# Fitting an antibody to a DUF1971 surface

How does an antibody grip a surface that is oily in some places and charged in others? This site on a bacterial DUF1971 domain-containing protein mixes aromatic rings with loops bearing lysine, arginine and aspartate. A binder has to cover the rings without burying a charge that has no partner.

The target sequence: MDRHDRPQPYASSPVFDQHNLPDALRREHRTKPGVWGVVRALDGHIRLCFSDGSPDQHVAPGAPGLLLPDQPHWVYPSEAFRMQVDFYDIAPDMKTISADIAS

The starting antibody Fv: VH: EVQLVQSGAEVKKPGESLKISCKGSGYSFRHPFLGWVRQMPGKGLEWMGDILPRNGVTTYSEKFKVQVTISADKSISTAYLQWSSLKASDTAMYYCARESPVPLVPPGFYITYWGQGTLVTVSS VL: DIVMTQTPLSLSVTPGQPASISCRSSQSLLDSYGDADLHWYLQKPGQSPQLLIYKVSNRASGVPDRFSGSGSGTDFTLKISRVEAEDVGVYYCSQGNIDEFTFGQGTKVEIK

Structure prediction before any mutation:
């Protein structure tokens, strides 16, 4: 009953791994204005890097990362990894998302 | 079925204001972005900008950034295109556009549905 | 700015014959997934544009298989294997990245 009242993603990326991660994601890029991203590690870990002075985020299973709208960023993943990005048109509830992944 | 229904044709004089509308409907209306495309008589298509109706965030083509205002009323699934002072060169067909349902990270979008168009004629 | 250049701008085709339209971009169109961000629309006479092909080669729902797209890098092609009377109109290529969404000039296809 609680999950239906929280922000939900409207789309998700494919699952990326060390073999199919596009080079563009390793270079500075950003989401469309008004779109948040939530980066989930399914395996391994990913470092989210930012050029706007925001500190690196260390994404691992159970510890998702947050991309703000129009925020320049890139990914630096571990040698083996699996990751997926969920896209939101309203601010995601990171505490709820983190709790759901940890359970 | 997704439908985009635009307001009717307008005949205006230079200097007048105008606000035209695009109402979306259909159960596939989950994609957030609505855009506007201009087609001048006998010419091609020009993307003007879009809006994310849920939070009101707009993006404008540099050419149109100061010429028009894009807005939305999410409670009635309607986007608007507005001029404060029309010019004769604003005479054109204006289409609203539903942009792709899956944002690529980032970007890469295309127009999945088009409205029927609103003809705006600006002449003395 | 990404400039999209179509050739030819006008094409007269005998019914049942193939047609080919070229679209060239001023720079690479790779999106964040490594897909080329190149799409095709048809505007039939008196109608709104409609999506034909997205991401180079994917046909939109309801688009006949006589339409196909191909290309890579900066050079892309729309082919119609056998032109029918209903295929007349203006064909536009486009790209849409985060900073720009631009159309080609259009290619008018007519029946001879």
């Amino acid at each position: 009953m609680d999950r239906h009242d929280r922000p939900q993603p409207y789309a998700s990326s494919p699952v990326f791994d060390q073999h199919n991660l596009p080079d563009a994601l390793r270079r500075e890029h950003r989401t469309k204005p008004g779109v948040w991203g939530v980066v989930r590690a399914l395996d391994g870990h990913i470092r989210l890097c930012f050029s706007d002075g925001s500190p690196d985020q260390h994404v691992a299973p159970g510890a998702p990362g947050l991309l703000l709208p129009d925020q320049p960023h890139w990914v630096y993943p571990s040698e083996a990894f699996r990751m997926q990005v969920d896209f939101y048109d309203i601010a995601p509830d990171m505490k709820t998302i983190s709790a759901d992944i940890a359970s | 079925e997704v439908q985009l229904v635009q307001s009717g044709a307008e005949v205006k004089k230079p200097g007048e204001s105008l606000k035209i509308s695009c109402k979306g409907s259909g159960y596939s209306f989950r994609h957030p972005f609505l855009g506007w495309v201009r087609q001048m008589p006998g010419k091609g298509l020009e993307w003007m900008g879009d809006i994310l109706p849920r939070n009101g965030v707009t993006t404008y083509s540099e050419k149109f950034k100061v010429q028009v205002t894009i807005s939305a009323d999410k409670s009635i699934s309607t986007a608007y295109l507005q001029w404060s002072s029309l010019k004769a060169s604003d005479t054109a067909m204006y289409y609203c556009a539903r942009e792709s349902p899956v944002p690529l990270v980032p970007p890469g979008f295309y127009i999945t549905y088009w409205g029927q168009g609103t003809l705006v004629t600006v002449s003395s | 700015d990404i400039v999209m250049t179509q050739t030819p701008l006008s094409l007269s085709v005998t019914p049942g014959q193939p047609a080919s339209i070229s679209c060239r971009s001023s720079q690479s169109l790779l999106d964040s997934y490594g897909d080329a961000d190149l799409h095709w629309y048809l505007q039939k006479p008196g109608q709104s544009p409609q999506l034909l092909i997205y991401k180079v080669s994917n046909r939109a729902s309801g688009v006949p298989d006589r339409f196909s797209g191909s290309g890579s890098g900066t050079d892309f092609t729309l082919k119609i294997s056998r032109v029918e009377a209903e295929d007349v109109g203006v064909y536009y290529c486009s790209q849409g990245n985060i900073d720009e969404f631009t159309f080609g000039q259009g290619t008018k296809v007519e029946i001879k």

Nothing here is measured in an assay: all structures and effects on binding are model predictions. H: and L: mark the heavy and light chains, target residues have no prefix, and numbering runs sequentially along each chain.

At the start, H:D50 forms a salt bridge with K32, and H:R54 forms another with D89. CDR-H1 rests against Y10 and K32, CDR-H3 reaches L25 and F87, and the light chain meets the loops around P14 and T31. Each trial changes the best design so far, called the parent.

## 1. What does H:L52I do?

Predicted affinity is essentially unchanged, and the parent stays. In this CDR-H2 position, isoleucine lies against G34 and D89 just as leucine does. The two are equal in size, and the site appears indifferent to where the side chain branches.

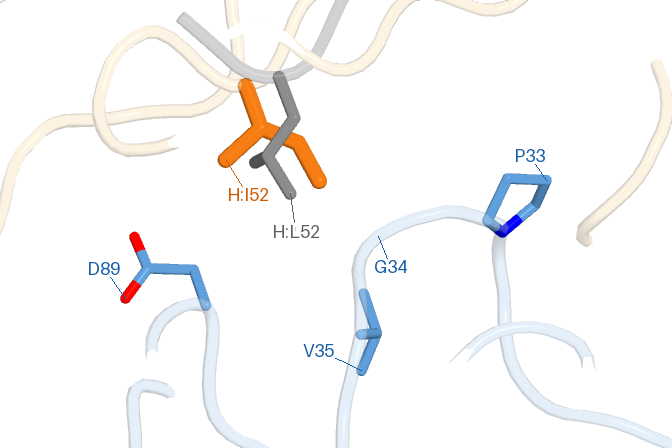
H:L52I beside P33, G34, V35 and D89, with the old side chain in gray, the new one in orange and target residues in blue. Dashes in these pictures mark polar contacts in a single prediction; the description keeps to bonds found in a majority of the models.

## 2. How does H:P106K affect binding?

It is expected to reduce affinity and is dropped. This CDR-H3 proline has no lasting contact with the target, and the lysine variant cannot be placed reliably. Lost contacts offer no explanation, though a long, positive side chain may suit this loop poorly.

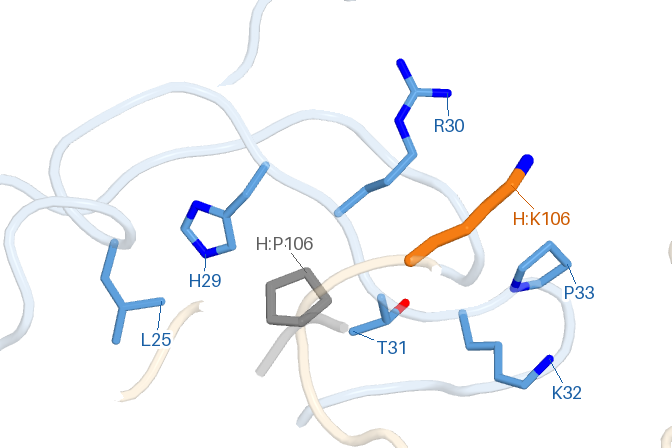
H:P106K, laid onto the parent's pose, near L25, H29, R30 and K32.

## 3. What follows from H:N55S?

The mutation is expected to enhance affinity, and it joins the parent. Asparagine in CDR-H2 hydrogen-bonds to the backbone of G34 and D89, whereas serine only grazes D89. Elsewhere, L:Y33 gains contact with P22, and H:R54 loses its packing against D89 but keeps the salt bridge. A smaller residue may let the interface settle in a way that outweighs the lost hydrogen bonds.

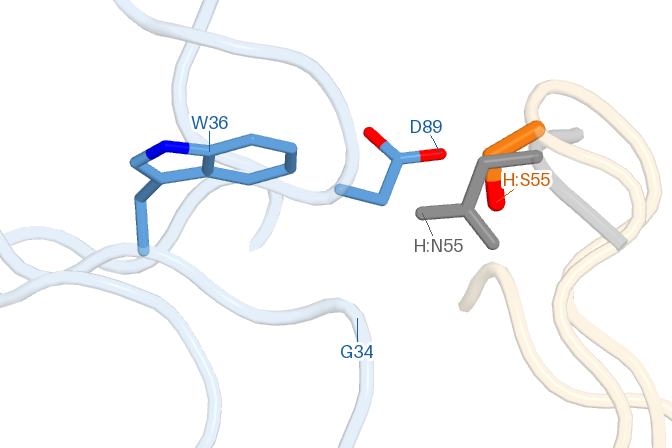
H:N55S with G34, W36 and D89.

## 4. How do H:R54Q and H:P107S fare together?

Predicted affinity falls, so neither is kept. Glutamine in CDR-H2 touches D89 and I90 but cannot form arginine's salt bridge, while position 107 in CDR-H3 has no stable contact either way. The pose shifts: H:E99 pairs with K32 and H:L104 meets F87, but H:F33 and H:P101 leave Y10, and H:P32 leaves D89. The broken charge pair is a plausible cause, though the mutations are not separated.

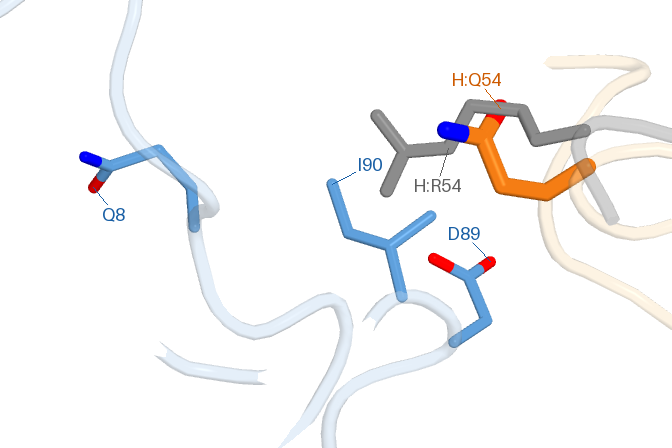
H:R54Q with Q8, D89 and I90.

## 5. What if H:L52I is paired with L:D37N?

The pair is expected to leave affinity about where it is, and the parent stands. Isoleucine again preserves the contacts with G34 and D89. In CDR-L1, neither aspartate nor its neutral counterpart asparagine engages the target steadily.

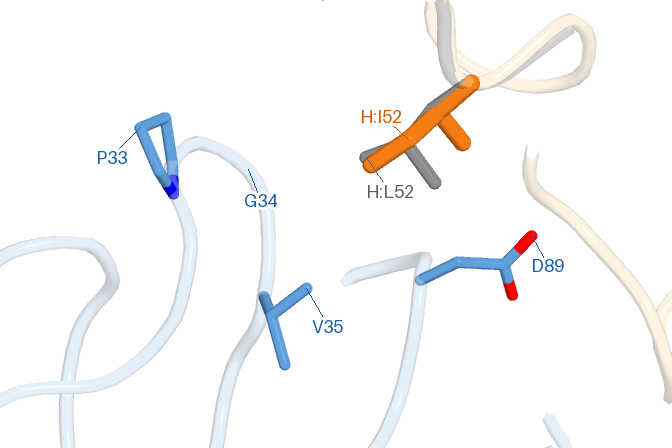
H:L52I with P33, G34, V35 and D89.

## 6. What is the effect of H:P106V?

No clear change in affinity is predicted, so proline remains. Valine likewise finds no lasting partner, and L:I98 slips off T31 at no apparent cost. The proline ring thus seems dispensable, suggesting that the trouble in trial 2 lies with lysine's charge or length.

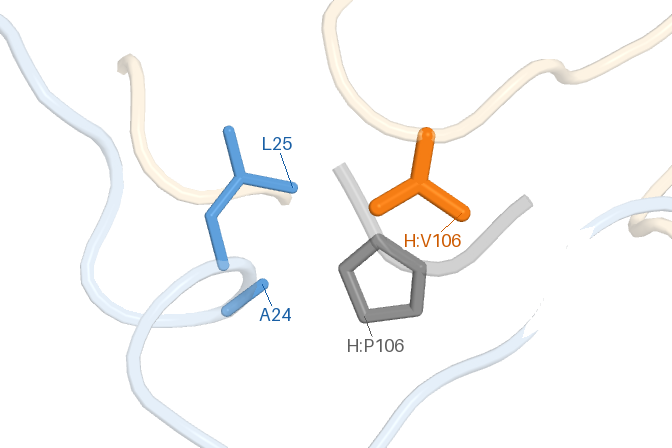
H:P106V near A24 and L25.

## 7. How does the interface respond to H:F33M?

This CDR-H1 mutation is expected to reduce affinity and is set aside. In the parent, phenylalanine touches both Y10 and K32, while methionine keeps only K32. H:P32 also loses D89, and L:I98 loses T31. A flexible chain probably cannot replace the broad, flat face that a ring offers to Y10.

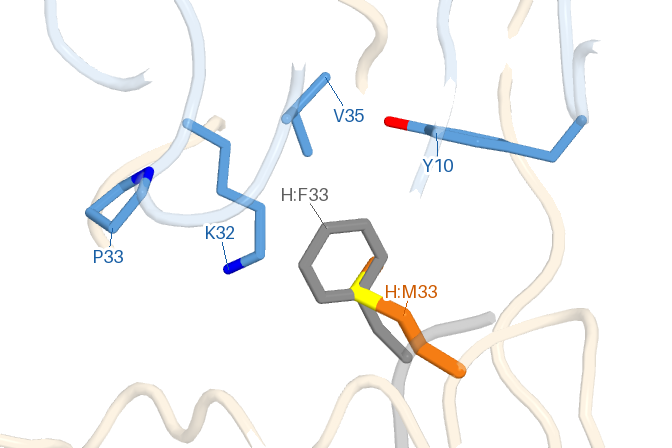
H:F33M with Y10, K32, P33 and V35.

## 8. What about H:L52I with H:T112D?

Together they are expected to enhance affinity, and both carry forward. H:I52 retains G34 and D89, and position 112 in CDR-H3 has no steady partner before or after. L:Y33 loses P22 and L:I98 loses T31, so the contacts do not explain the gain. The earlier neutral results with H:L52I point toward the aspartate, but it is not tested alone.

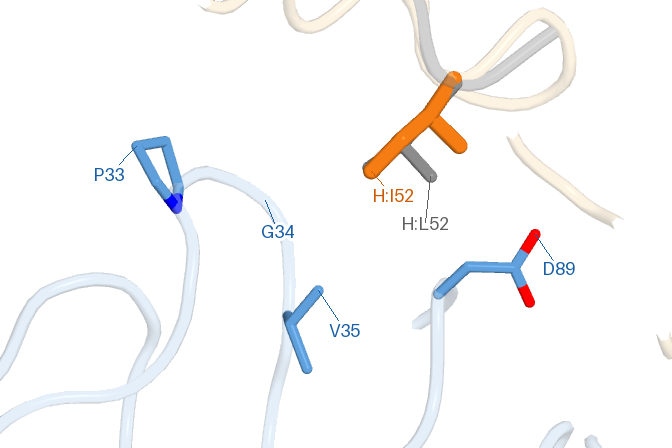
H:L52I alongside P33, G34, V35 and D89.

## 9. What happens with H:R30S and H:P32W?

A large drop in affinity is predicted, and the pair is discarded. In the parent's CDR-H1, H:R30 brushes Y10 and H:P32 sits against Y10 and D89. The variant has no dependable pose. Tryptophan may be too bulky for the space that proline fills, although losing the arginine could also matter.

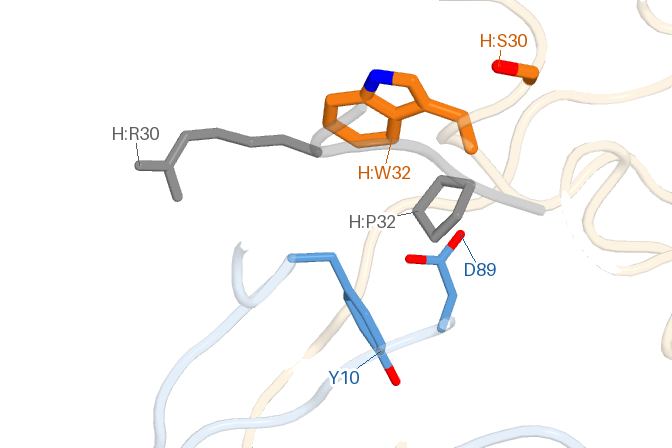
H:P32W and H:R30S, laid onto the parent's pose, with Y10 and D89.

## 10. Where do H:P53L and L:D37N lead?

This combination is expected to enhance affinity and becomes the parent. Neither position holds a contact with the target, before or after. Replacing proline might relax CDR-H2 between H:I52 and H:R54, which both meet D89. That would fit the neutral result involving L:D37N in trial 5, but the gain can only be assigned to the pair.

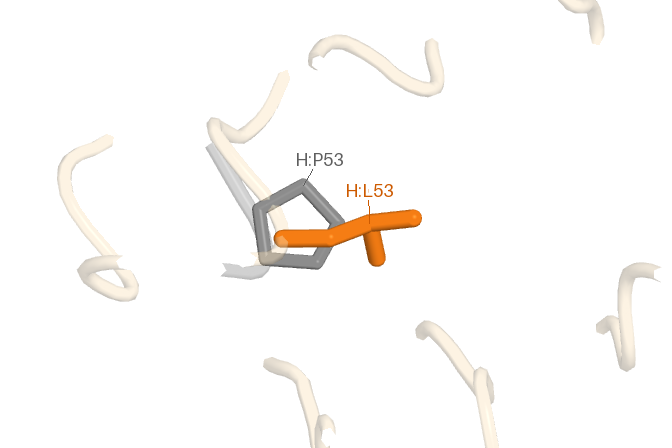
H:P53L, with no target residue close enough to be drawn.

## 11. How do H:P101Y and H:V105L play out?

They are expected to reduce affinity sharply, so the parent is retained. Its CDR-H3 sets H:P101 against Y10 and A11, and H:V105 among S13, F16, L25 and F87. Tyrosine instead leans on K32 and hydrogen-bonds to its backbone, while leucine only skims F16 and F87. The pose moves, with L:I98 regaining T31 and H:V57 losing P33. The larger side chains may together unseat the loop.

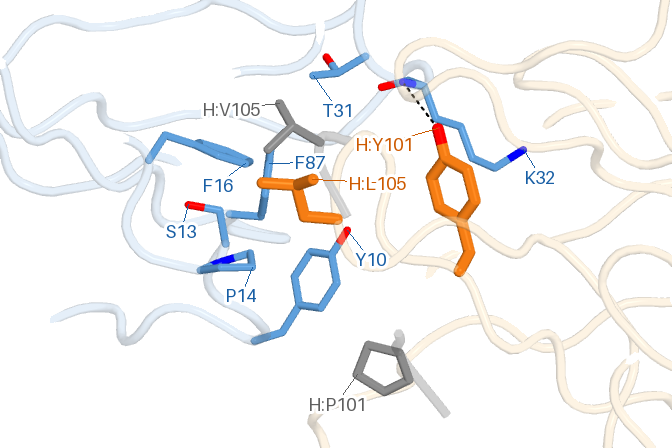
H:V105L and H:P101Y with Y10, S13, F16, K32 and F87.

## 12. What does H:V105D change?

Predicted affinity rises, and the aspartate is kept. It retains valine's contacts with F16, L25 and F87 and gives up S13. A charge beside such oily residues is usually costly, and no new polar bond appears to explain the result. Aspartate's compact size may help it fit while its carboxylate stays partly in water.

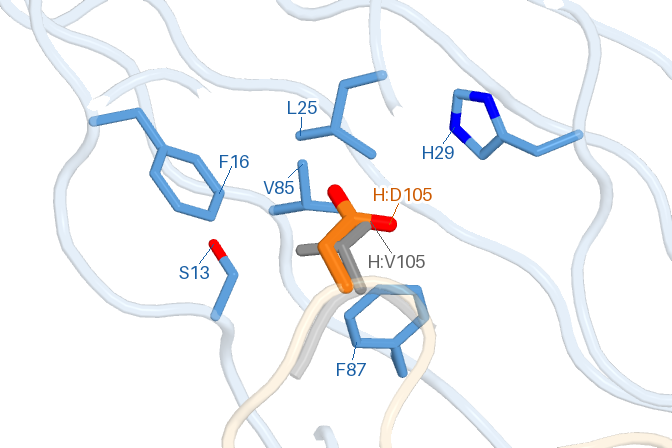
H:V105D with S13, F16, L25, H29, V85 and F87.

## 13. What comes of H:F33A?

Affinity is expected to fall steeply, and phenylalanine stays. Alanine removes the ring that touches Y10 and K32, and the model no longer finds a convincing placement. As with methionine, the likely cost is lost packing between these parts of the target.

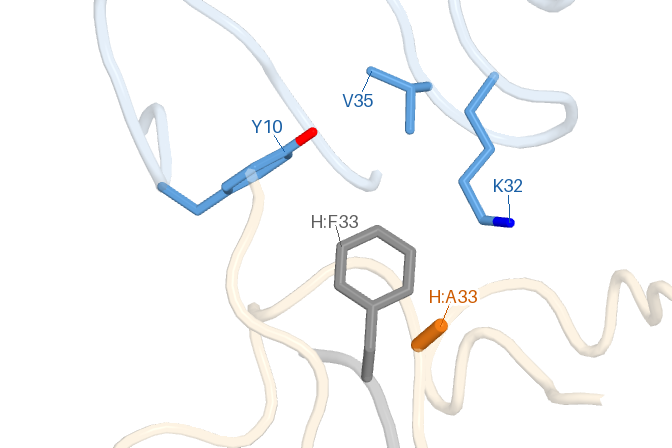
H:F33A with Y10, K32 and V35.

## 14. How do H:R30M and H:F33I compare with the parent?

The pair is expected to reduce affinity greatly and is not kept. The parent has H:R30 lightly touching Y10 and H:F33 spanning Y10 and K32, but the variant's pose is too uncertain to read. Isoleucine may be hydrophobic enough yet unsuitable in shape, though H:R30M could share the blame.

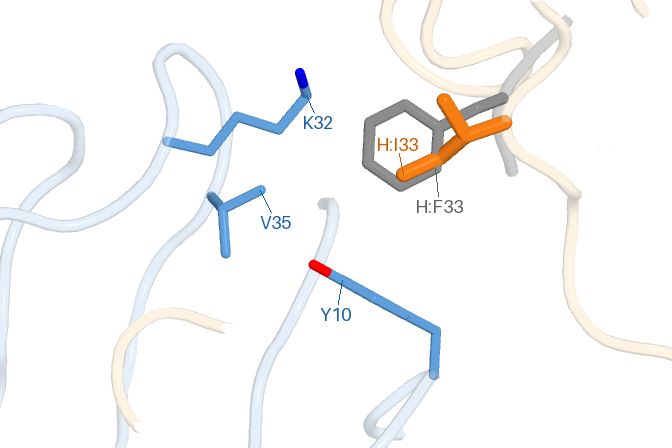
H:F33I with Y10, K32 and V35.

## 15. What does H:R54F do in CDR-H2?

Much weaker binding is predicted, so arginine remains. It forms a salt bridge with D89 while lying against I90, and the phenylalanine variant yields no trustworthy pose. A ring could in principle cover I90, but it offers no charge to D89, which probably accounts for the loss.

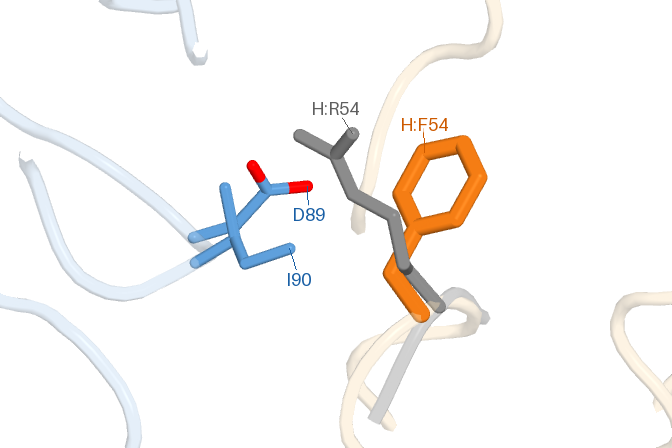
H:R54F with D89 and I90.

## 16. What is the result of H:R54Y with H:T58V?

These mutations are expected to reduce affinity substantially, and both are dropped. They replace the arginine paired with D89 and a CDR-H2 threonine that only brushes P33, leaving the placement uncertain. Valine's share is unknown, but the outcome fits the glutamine and phenylalanine results: position 54 seems to need its positive charge.

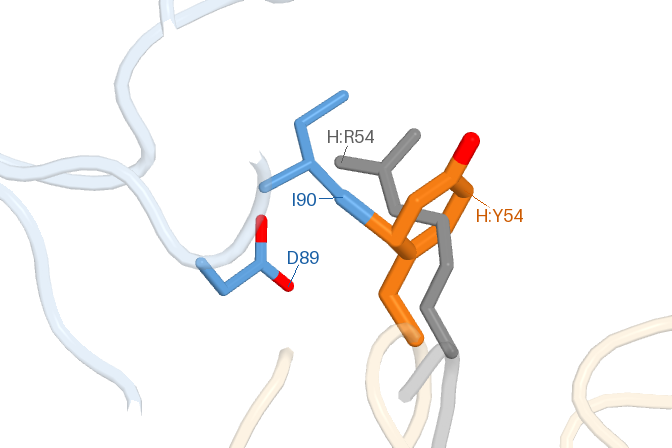
H:R54Y with D89 and I90.

## 17. How does H:F33Y fare?

The model predicts a large loss of affinity, and the parent is unchanged. Tyrosine keeps phenylalanine's contact with K32 but loses Y10. Elsewhere, H:F29 gains P9, H:L104 gains P14, and H:D105 hydrogen-bonds to the target's H29. Against that, H:Y27 loses its hydrogen bond to D89, H:D105 leaves F16, and H:P107 leaves F87. The added hydroxyl may lack the room or the partner it needs.

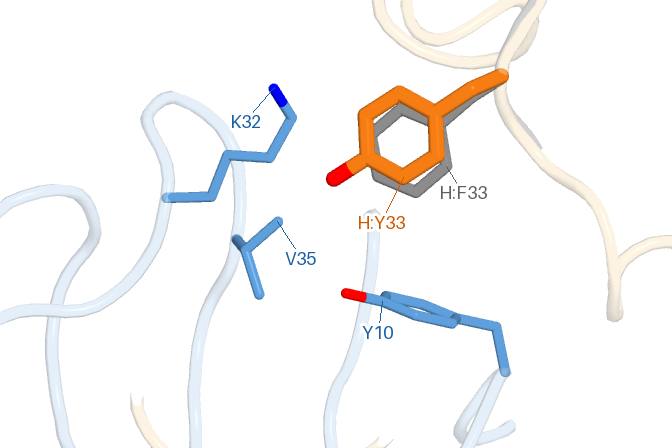
H:F33Y with Y10, K32 and V35.

## The best design and what this target wants

The best design is the one from trial 12, carrying H:L52I, H:P53L, H:N55S, H:V105D, H:T112D and L:D37N. It is expected to bind far more strongly than the start, and its interface is modelled with confidence.

Its sequence: VH: EVQLVQSGAEVKKPGESLKISCKGSGYSFRHPFLGWVRQMPGKGLEWMGDIILRSGVTTYSEKFKVQVTISADKSISTAYLQWSSLKASDTAMYYCARESPVPLDPPGFYIDYWGQGTLVTVSS VL: DIVMTQTPLSLSVTPGQPASISCRSSQSLLDSYGDANLHWYLQKPGQSPQLLIYKVSNRASGVPDRFSGSGSGTDFTLKISRVEAEDVGVYYCSQGNIDEFTFGQGTKVEIK

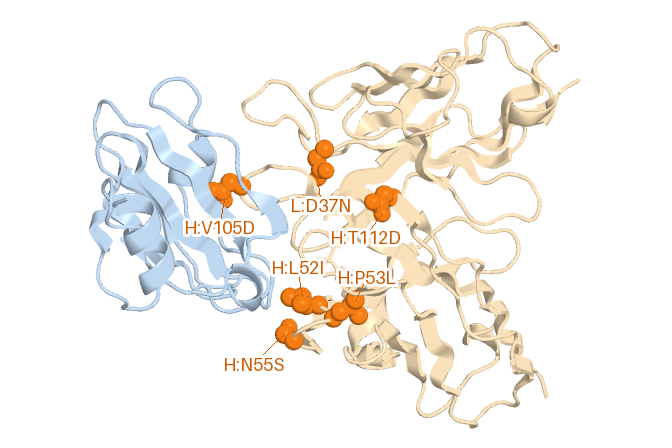
The final complex, with the target in pale blue, the binder in pale orange and side chains that differ from the start as orange spheres.

The predictions favor a binder that gives K32 and D89 both charged and hydrogen-bonding partners. H:D50 forms a salt bridge with K32, supported by a hydrogen bond from H:T59, and H:R54 and H:Y27 do the same for D89. They also favor phenylalanine at H:33, spanning Y10 and K32. Every variant that replaces H:F33 or H:R54 is predicted to bind less well.

Around the target's aromatic residues, compact side chains appear to suit best: H:P32 and H:P101 against Y10, and H:D105 against F16, L25 and F87. Serine is preferred to asparagine at H:55, while either leucine or isoleucine serves at H:52. The light chain covers the neighboring loops, with L:Y33 at P14 and V15, and L:I98 at the target's R30 and K32.

The predictions argue against lysine at H:106 and against the combinations that add bulk at H:32 or at H:101 and H:105. They favor the pairs containing H:L53 and H:D112, though neither residue touches the target steadily, so loop positions outside the contact surface also deserve attention.